The target is the protein component of ribonuclease P, a tRNA-processing enzyme, from an unclassified member of the Parcubacteria group. The site spans helical surface, β-strands and neighbouring loops. The binder is a nanobody, numbered sequentially along its chain.

Target sequence: MLFVLSKTHRLKKKEIENVFKKGRTYRGNFLILKIKKNSLSLSRWSFIVPLSTPRTIVKRNKLKRQLRENLRKKLKIIKPGFDGIILSLPAAFIKKYWEVDKEIDKLLRLANIYE

Starting nanobody: QVQLVESGGGSVQAGGSLRLSCAASGTVGFIYSYGWFRQAPGKEREGVAALRRRDGKTYYADSVKGRFTVSLDNAKNTVYLQMNSLKPEDTALYYCAAKNFETSLYLAPYFYIYWGQGTQVTVSA

Modelled complex:
Amino acid sequence: MLFVLSKTHRLKKKEIENVFKKGRTYRGNFLILKIKKNSLSLSRWSFIVPLSTPRTIVKRNKLKRQLRENLRKKLKIIKPGFDGIILSLPAAFIKKYWEVDKEIDKLLRLANIYE
Amino acid sequence: QVQLVESGGGSVQAGGSLRLSCAASGTVGFIYSYGWFRQAPGKEREGVAALRRRDGKTYYADSVKGRFTVSLDNAKNTVYLQMNSLKPEDTALYYCAAKNFETSLYLAPYFYIYWGQGTQVTVSA
């Protein structure tokens, strides 16, 4: 399926650490965006949905897929050359698709990374 | 959301002791670790001590090992920093912080997402 994030659009552990250390942070109501310029011709992404009590792995994986799919649909209108992390807060687990979409859109606009 | 409120700061003579408290409230069940950080005037914020919530494992900066002890009261959701044998170089604004995801770097401030407003510790010669 052409609409899933490819391997080249994914951050690895070292790159995730660099975004945390040197990136800019944009805080929403239930998501946090961390963003850093890279030296590539494309943008790379990671999605962190912390697993903690009382949530199950199934619910965590469902939210992670929802975040990934939402971001994938926006890739063509996002400026290239950024490494980004979307980190969920506990309230994200009870949000509907349109609420997640609205918050991601707000965070991307705040970071000024739309074309 | 998580709120953190520090208390117990103050002035003490070198060799003295202080105990800092950090009351955590909100969605505290999602906290992976707590950390204590400090910032002296003109210096960068540095990690002092941290505690992993699930098993109570502790981590300390070399400069405070053997003098400081971090602990957690799970029933009260309160993190403590017992500071013994205080030195003038321990003078700083002390912050409580928390993070809700796993990392191997427990004393790195850039991994912490919830922060208190800080409590001042002053150690006079």
């Amino acid at each position: 399926m052409l609409f899933v994030l490819s391997k080249t659009h994914r951050l690895k552990k070292k790159e995730i650490e660099n975004v945390f250390k040197k990136g800019r942070t944009y805080r929403g109501n239930f998501l946090i965006l961390k963003i850093k310029k890279n030296s590539l011709s494309l943008s790379r992404w990671s999605f962190i949905v912390p697993l903690s009590t009382p949530r199950t792995i199934v619910k965590r994986n469902k939210l992670k897929r929802q975040l990934r799919e939402n971001l994938r649909k926006k890739l063509k209108i996002i400026k290239p050359g950024f490494d980004g992390i979307i980190l969920s807060l506990p309230a994200a687990f009870i949000k509907k698709y349109w609420e997640v979409d609205k918050e991601i859109d707000k965070l991307l606009r705040l970071a000024n990374i739309y074309e | 959301q998580v709120q953190l409120v520090e208390s117990g700061g103050g002035s003490v003579q070198a060799g003295g002791s202080l105990r800092l408290s950090c009351a955590a409230s909100g969605t505290v069940g999602f906290i992976y670790s707590y950390g204590w950080f400090r910032q002296a005037p003109g210096k960068e914020r540095e990690g002092v001590a941290a505690l992993r919530r699930r098993d109570g494992k502790t981590y300390y900066a070399d400069s405070v090992k053997g003098r400081f002890t971090v602990s957690l009261d799970n029933a009260k959701n309160t993190v403590y920093l017992q500071m013994n044998s205080l030195k003038p170089e321990d003078t700083a604004l002390y912050y409580c912080a928390a993070k809700n995801f796993e990392t191997s770097l427990y004393l790195a401030p850039y991994f912490y997402i919830y922060w208190g407003q800080g409590t001042q510790v002053t150690v006079s010669a």

Initially, the binder's CDR3 loop lies across target Phe20, Ile48, Pro50 and Leu87, while its CDR1 loop rests near target Ser52 and Pro90. Each candidate carries substitutions in the binder and is compared with the baseline, the best design so far. All structures and outcomes are computed, and none has been confirmed by experiment.

## Candidate 1: position 110

Tyr110 to Asp is predicted to be damaging. The CDR3 tyrosine lies against target Phe20 and Lys21, whereas the candidate has no reliable placement. Aspartate could in principle pair with the lysine, but probably cannot replace the ring's packing surface.

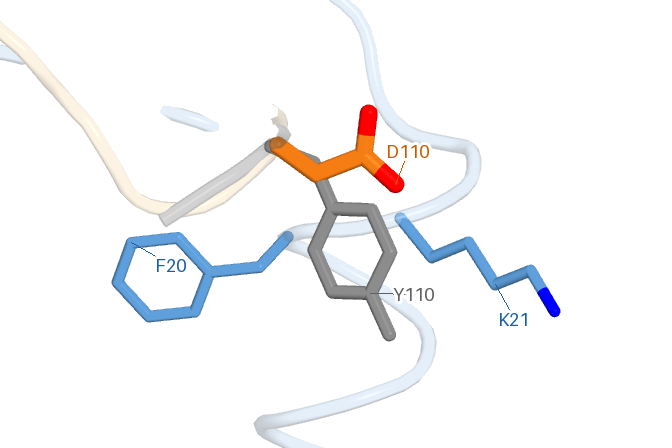
Tyr110 to Asp, overlaid on the baseline pose near target Phe20 and Lys21, with the old side chain gray, the new one orange and target residues blue. The close-ups each come from a single predicted structure, whose polar contacts are dashed; only those that persist from model to model count as bonds in the text.

## Candidate 2: positions 27, 101, 111 and 113

Combining Thr27 to Pro, Phe101 to Ile, Phe111 to Tyr and Ile113 to Arg is expected to give a much weaker binder, and leaves the pose uncertain. In the baseline, Phe101 occupies a hydrophobic patch of target Phe20, Ile48, Pro50 and Leu87. Phe111 also meets target Phe20, and Ile113 sits on target Ile32 and Leu87. Several nonpolar contacts change together, so no single cause can be assigned.

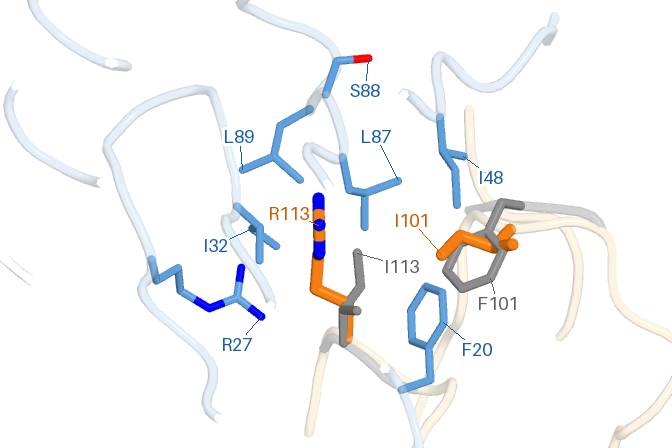
Phe101 to Ile and Ile113 to Arg, overlaid near target Phe20, Arg27, Ile32, Ile48 and Leu87.

## Candidate 3: position 113

Ile113 to Gln is predicted to be severely damaging, and no dependable complex emerges. Besides its side-chain packing, this CDR3 isoleucine hydrogen-bonds through its backbone to target Arg27. Glutamine retains that backbone, so the likely problem is a polar amide facing target Ile32 and Leu87.

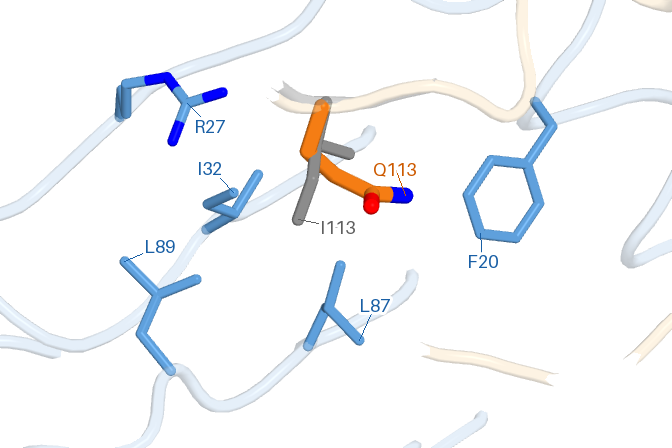
Ile113 to Gln, overlaid near target Arg27, Ile32 and Leu87.

## Candidate 4: positions 27, 101, 110 and 113

With Thr27 to Ser, Phe101 to Tyr, Tyr110 to Leu and Ile113 to Asn, the nanobody is expected to bind far more weakly. Thr27 only grazes target Pro90, but the others form much of the CDR3 interface. The pose is unresolved. Asparagine may repeat the problem of glutamine at 113, although its effect is not isolated.

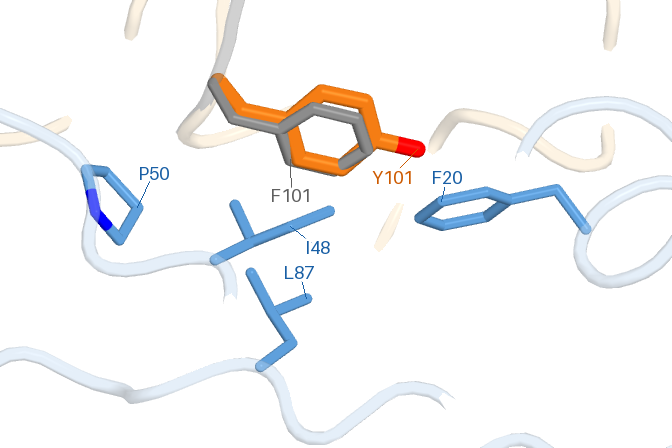
Phe101 to Tyr, overlaid near target Phe20, Ile48, Pro50 and Leu87.

## Candidate 5: positions 30, 101, 113 and 114

Phe30 to Leu, Phe101 to Tyr, Ile113 to Trp and Tyr114 to Ala are together predicted to be highly damaging. Phe30 in CDR1 originally contacts target Ser52, Pro54, Arg55 and Pro90, while Tyr114 is peripheral. Both loops are altered, and without a credible pose their contributions cannot be separated.

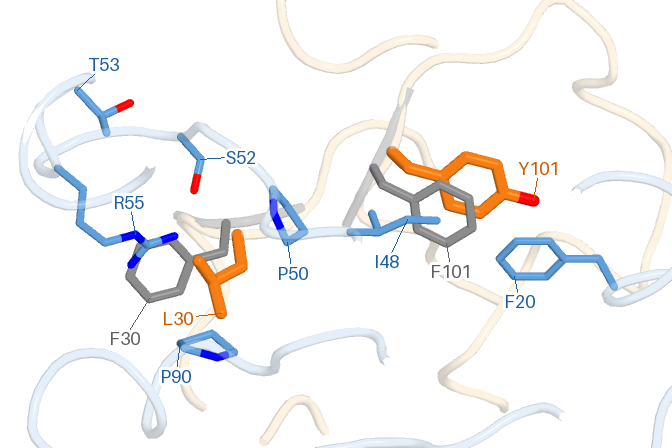
Phe101 to Tyr and Phe30 to Leu, overlaid near target Phe20, Ile48, Pro50, Ser52 and Pro90.

## Candidate 6: position 110

Tyr110 to Phe yields what is expected to be a weaker binder, with uncertain placement. The ring that covers target Phe20 and Lys21 is retained and only the hydroxyl is removed. That group therefore appears to matter, though the baseline contacts do not show why.

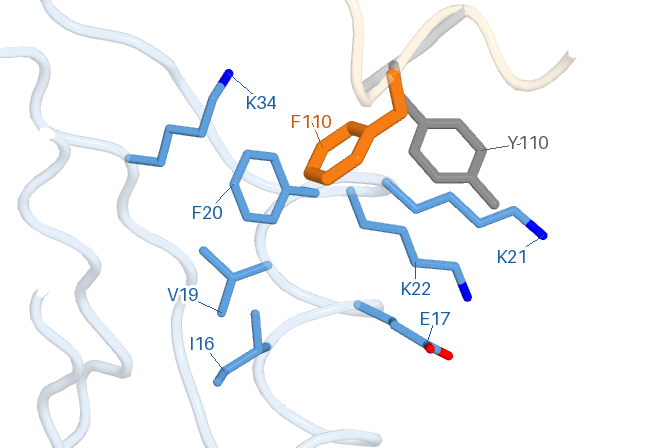
Tyr110 to Phe, overlaid near target Glu17, Phe20 and Lys21.

## Candidate 7: position 106

Tyr106 to Phe is predicted to be advantageous and is carried into the baseline. Neither residue at this CDR3 position touches the target consistently, so contacts do not explain the gain. An indirect effect on loop shape is possible.

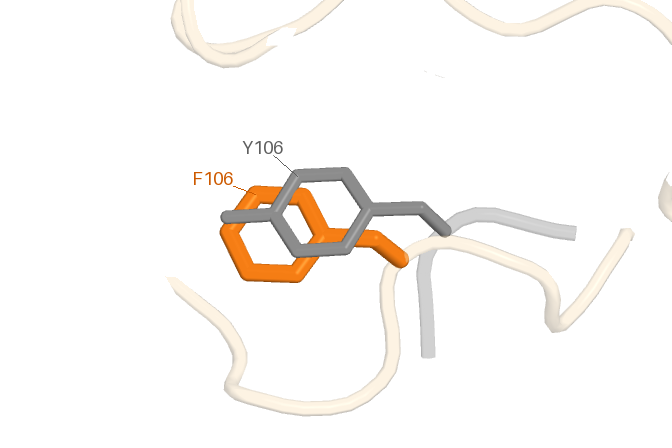
Tyr106 to Phe, with no target residue close enough to be drawn.

## Candidate 8: position 113

A much weaker binder is expected from Ile113 to Tyr. In the new baseline, isoleucine rests on target Leu87 and keeps its backbone bond to target Arg27. The tyrosine candidate cannot be positioned with confidence, which suggests that a bulky ring suits this spot no better than an amide.

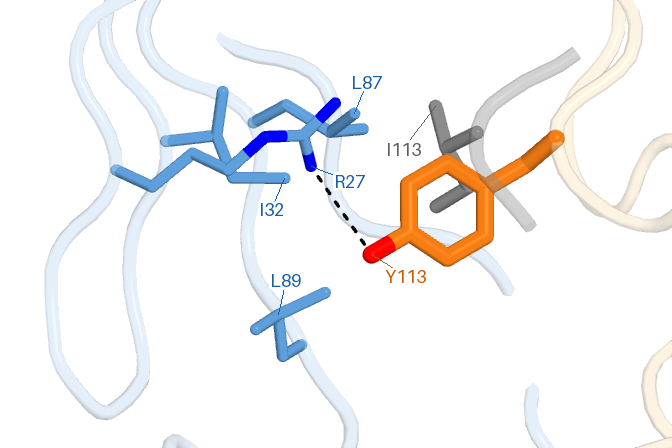
Ile113 to Tyr near target Arg27, Ile32 and Leu87.

## Candidate 9: position 111

Phe111 to Val is predicted to be damaging. The CDR3 phenylalanine spans Glu17 and Phe20 on the target helix, whereas valine reaches only Phe20. The smaller side chain probably covers too little of the helix face.

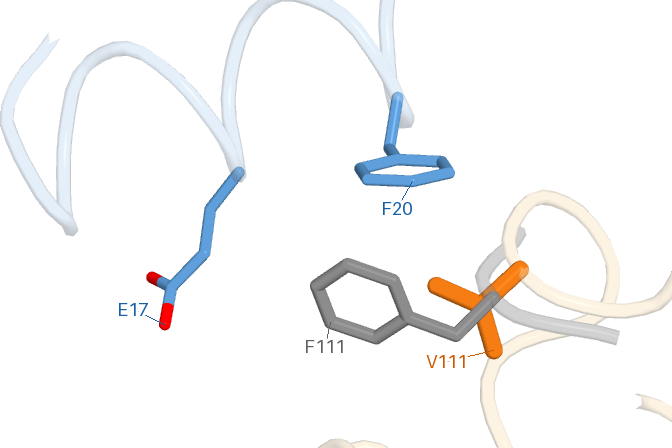
Phe111 to Val near target Glu17 and Phe20.

## Candidate 10: position 101

On its own, Phe101 to Tyr is expected to weaken binding, and the pose becomes doubtful. Phenylalanine is surrounded by target Phe20, Ile48, Pro50 and Leu87. As this baseline is arranged, the added hydroxyl may lack room or a polar partner.

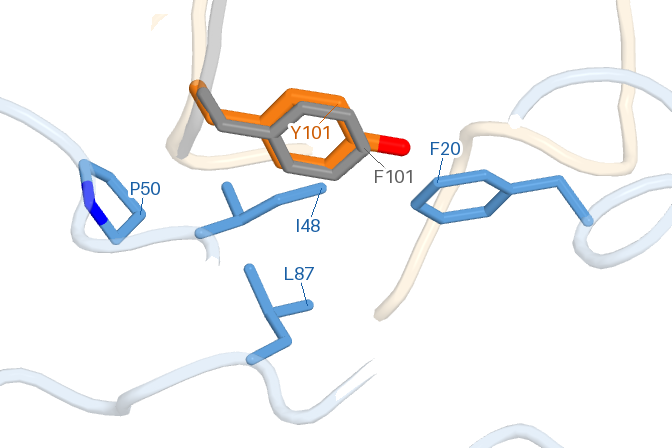
Phe101 to Tyr near target Phe20, Ile48, Pro50 and Leu87.

## Candidate 11: position 113

Ile113 to Glu is predicted to be very damaging, with no trustworthy pose. Although target Arg27 offers a nearby positive charge, any attraction seemingly fails to offset placing a carboxylate where isoleucine meets target Leu87.

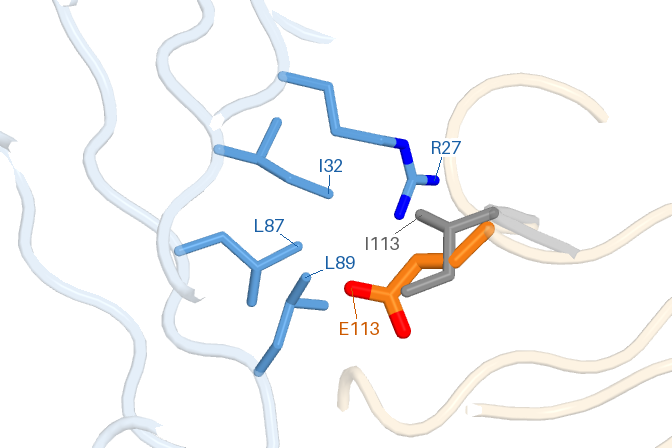
Ile113 to Glu, overlaid near target Arg27, Ile32 and Leu87.

## Candidate 12: position 30

Phe30 to Tyr is predicted to be tolerated, with essentially no change, so the baseline keeps phenylalanine. Tyrosine preserves the contacts with target Ser52 and Pro90 but loses that with target Phe93. The shared ring plausibly supplies most of the useful packing.

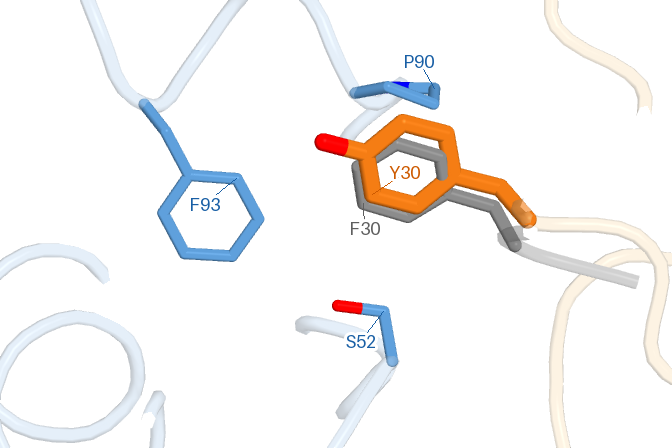
Phe30 to Tyr near target Ser52, Pro90 and Phe93.

## Candidate 13: position 111

Phe111 to Ile is expected to produce a weaker binder. The packing against target Glu17 and Phe20 gives way to an ill-defined pose. Taken with valine, this suggests that a branched aliphatic group cannot stand in for the flat ring.

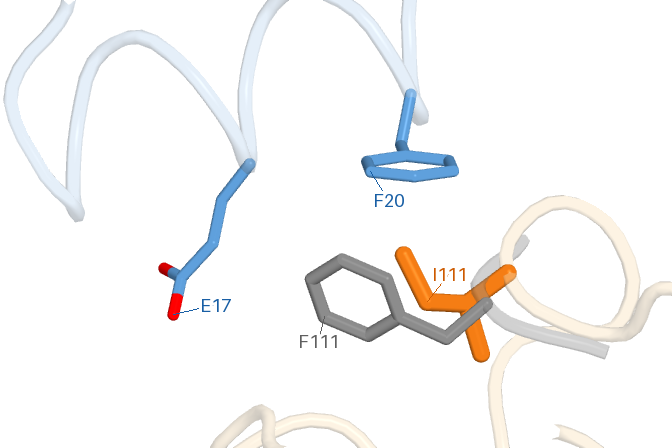
Phe111 to Ile near target Glu17 and Phe20.

## Candidate 14: position 30

The prediction for Phe30 to Ile is damaging, and the binder's placement is unclear. Since tyrosine is tolerated, the surface around target Ser52, Pro90 and Phe93 appears to prefer an aromatic partner over one that is merely hydrophobic.

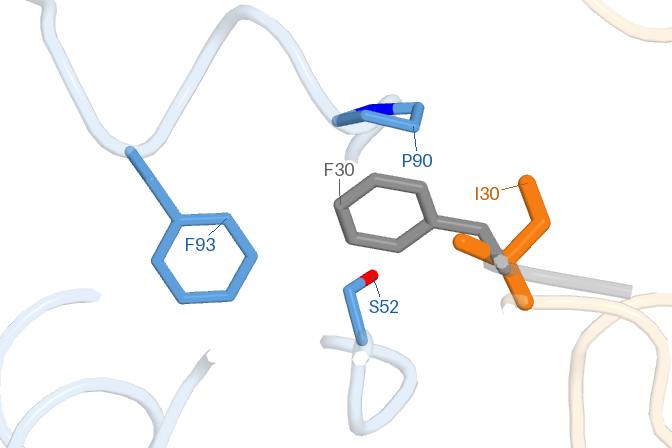
Phe30 to Ile near target Ser52, Pro90 and Phe93.

## Candidate 15: positions 104, 110, 111 and 113

Ser104 to His, Tyr110 to Phe, Phe111 to Met and Ile113 to Phe together give a candidate expected to be far weaker. Ser104 merely brushes target Lys13, while the others contact the target helix or Leu87. No convincing pose remains. Tyr110 to Phe is already unfavorable alone, but its share here is unknown.

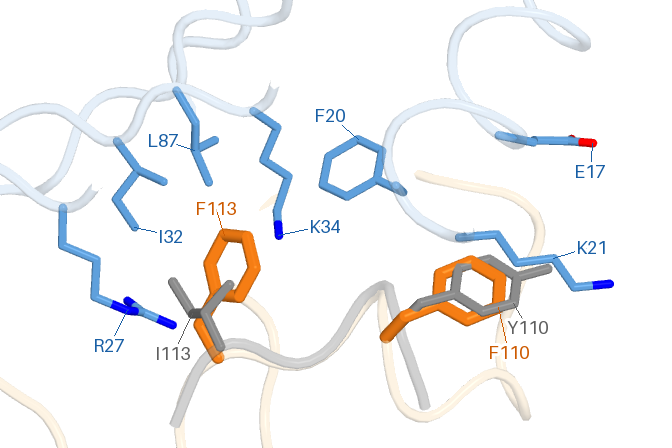
Ile113 to Phe and Tyr110 to Phe near target Glu17, Phe20, Lys21, Arg27 and Leu87.

## Candidate 16: position 101

Phe101 to Met is predicted to be severely damaging and leaves the complex poorly defined. Methionine is nonpolar but flexible, and probably cannot fill the space among target Phe20, Ile48, Pro50 and Leu87 as a rigid ring does.

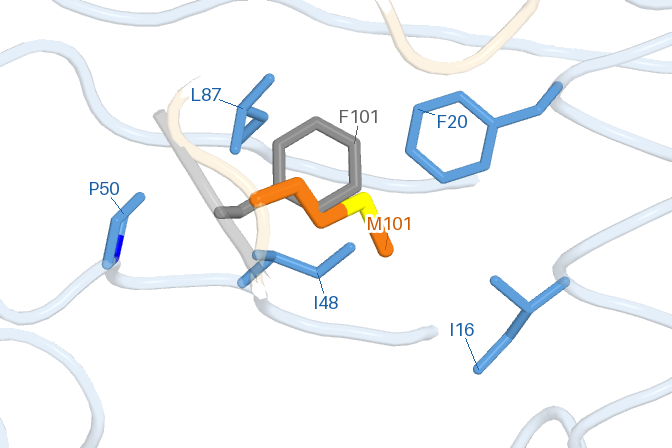
Phe101 to Met, overlaid near target Phe20, Ile48, Pro50 and Leu87.

## Candidate 17: position 105

Leu105 to Lys is expected to give a much stronger binder and joins Phe106 in the baseline. The CDR3 leucine hardly reaches target Glu17, whereas lysine lies along it and forms a salt bridge. Matching this acidic residue with a long, positive side chain is the likely source of the gain.

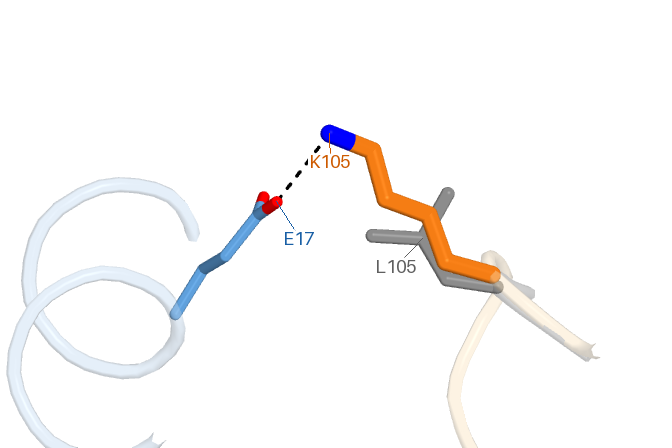
Leu105 to Lys near target Glu17.

## Candidate 18: positions 30, 54, 101 and 103

The combination of Phe30 to Tyr, Arg54 to Ser, Phe101 to Tyr and Thr103 to Phe is predicted to be advantageous, and all four enter the baseline. Tyr30 keeps the existing CDR1 contacts and adds target Leu51, which binder Glu102 now also touches. Tyr101 leaves target Phe20, retains target Ile48 and Leu87, gains target Val49 and Pro50, and hydrogen-bonds to the backbone of target Ser88.

Phe103 covers target Phe20 and Ile48, where threonine made no lasting contact. Position 54 in CDR2 has no persistent contact before or after, and Ile113 no longer rests on target Leu87. Tyr101 is unfavorable alone in an earlier baseline, so its new surroundings may be what accommodates it. No single substitution can be credited.

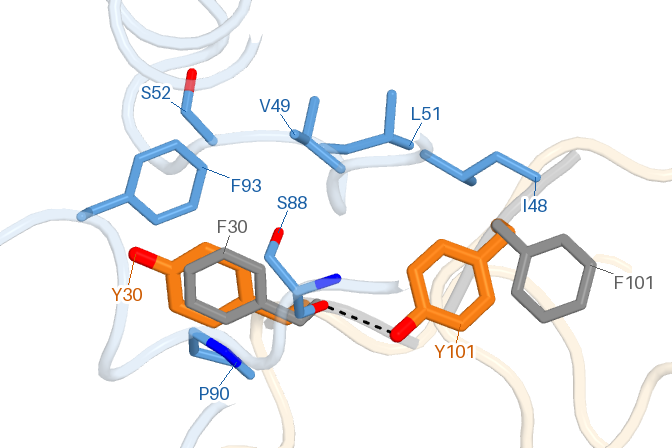
Phe30 to Tyr and Phe101 to Tyr near target Ile48, Val49, Leu51, Ser88, Pro90 and Phe93.

## Candidate 19: positions 30, 100, 110 and 114

Tyr30 to Phe, Asn100 to Ile, Tyr110 to Asp and Tyr114 to Met are jointly expected to yield a weaker binder. Phe30 loses target Leu51, Ile100 adds target Pro90 to the existing Pro50 contact, and position 114 stays marginal. Asp110 still meets target Phe20 and Lys21 but gives up the tyrosine's packing and hydrogen bond with target Glu17. That loss is consistent with candidate 1, although it is not isolated here.

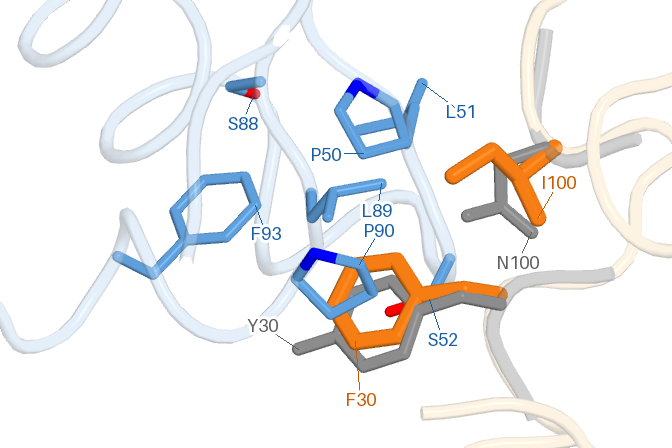
Tyr30 to Phe and Asn100 to Ile near target Pro50, Leu51, Ser52, Pro90 and Phe93.

## Final design and target preferences

Candidate 18 is the best design overall. It carries Tyr30, Ser54, Tyr101, Phe103, Lys105 and Phe106, has a confidently modelled interface, and is expected to be a much stronger binder than the start.

Final sequence: QVQLVESGGGSVQAGGSLRLSCAASGTVGYIYSYGWFRQAPGKEREGVAALRRSDGKTYYADSVKGRFTVSLDNAKNTVYLQMNSLKPEDTALYYCAAKNYEFSKFLAPYFYIYWGQGTQVTVSA

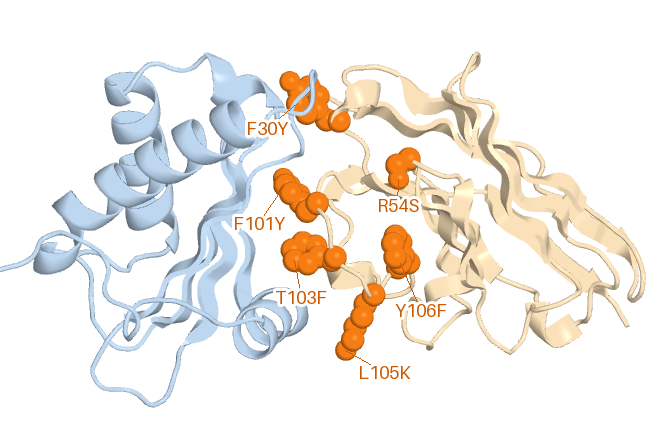
The final complex, with the target pale blue, the binder pale orange and side chains that differ from the start as orange spheres.

The predictions favor aromatic coverage of the target's hydrophobic surface, supported by specific polar contacts. Binder position 30 suits Phe or Tyr against target Ser52, Pro90 and Phe93. Position 101 needs a ring over target Ile48 and Leu87, with Tyr favored only in the combination that includes Phe103 on target Phe20. Along the target helix, the preferred residues are Lys105 for a salt bridge to Glu17, Tyr110 for packing and a hydrogen bond to the same glutamate, and Phe111 against Glu17 and Phe20. Phe is also preferred at binder position 106, for reasons the contacts leave open.

The predictions argue against aliphatic replacements for the rings at 30, 101 and 111, and against removing the ring or hydroxyl at 110. They also favor keeping Ile113: although its packing on target Leu87 is absent from the final design, every polar, charged or aromatic replacement tried in earlier baselines belongs to a candidate expected to bind far more weakly.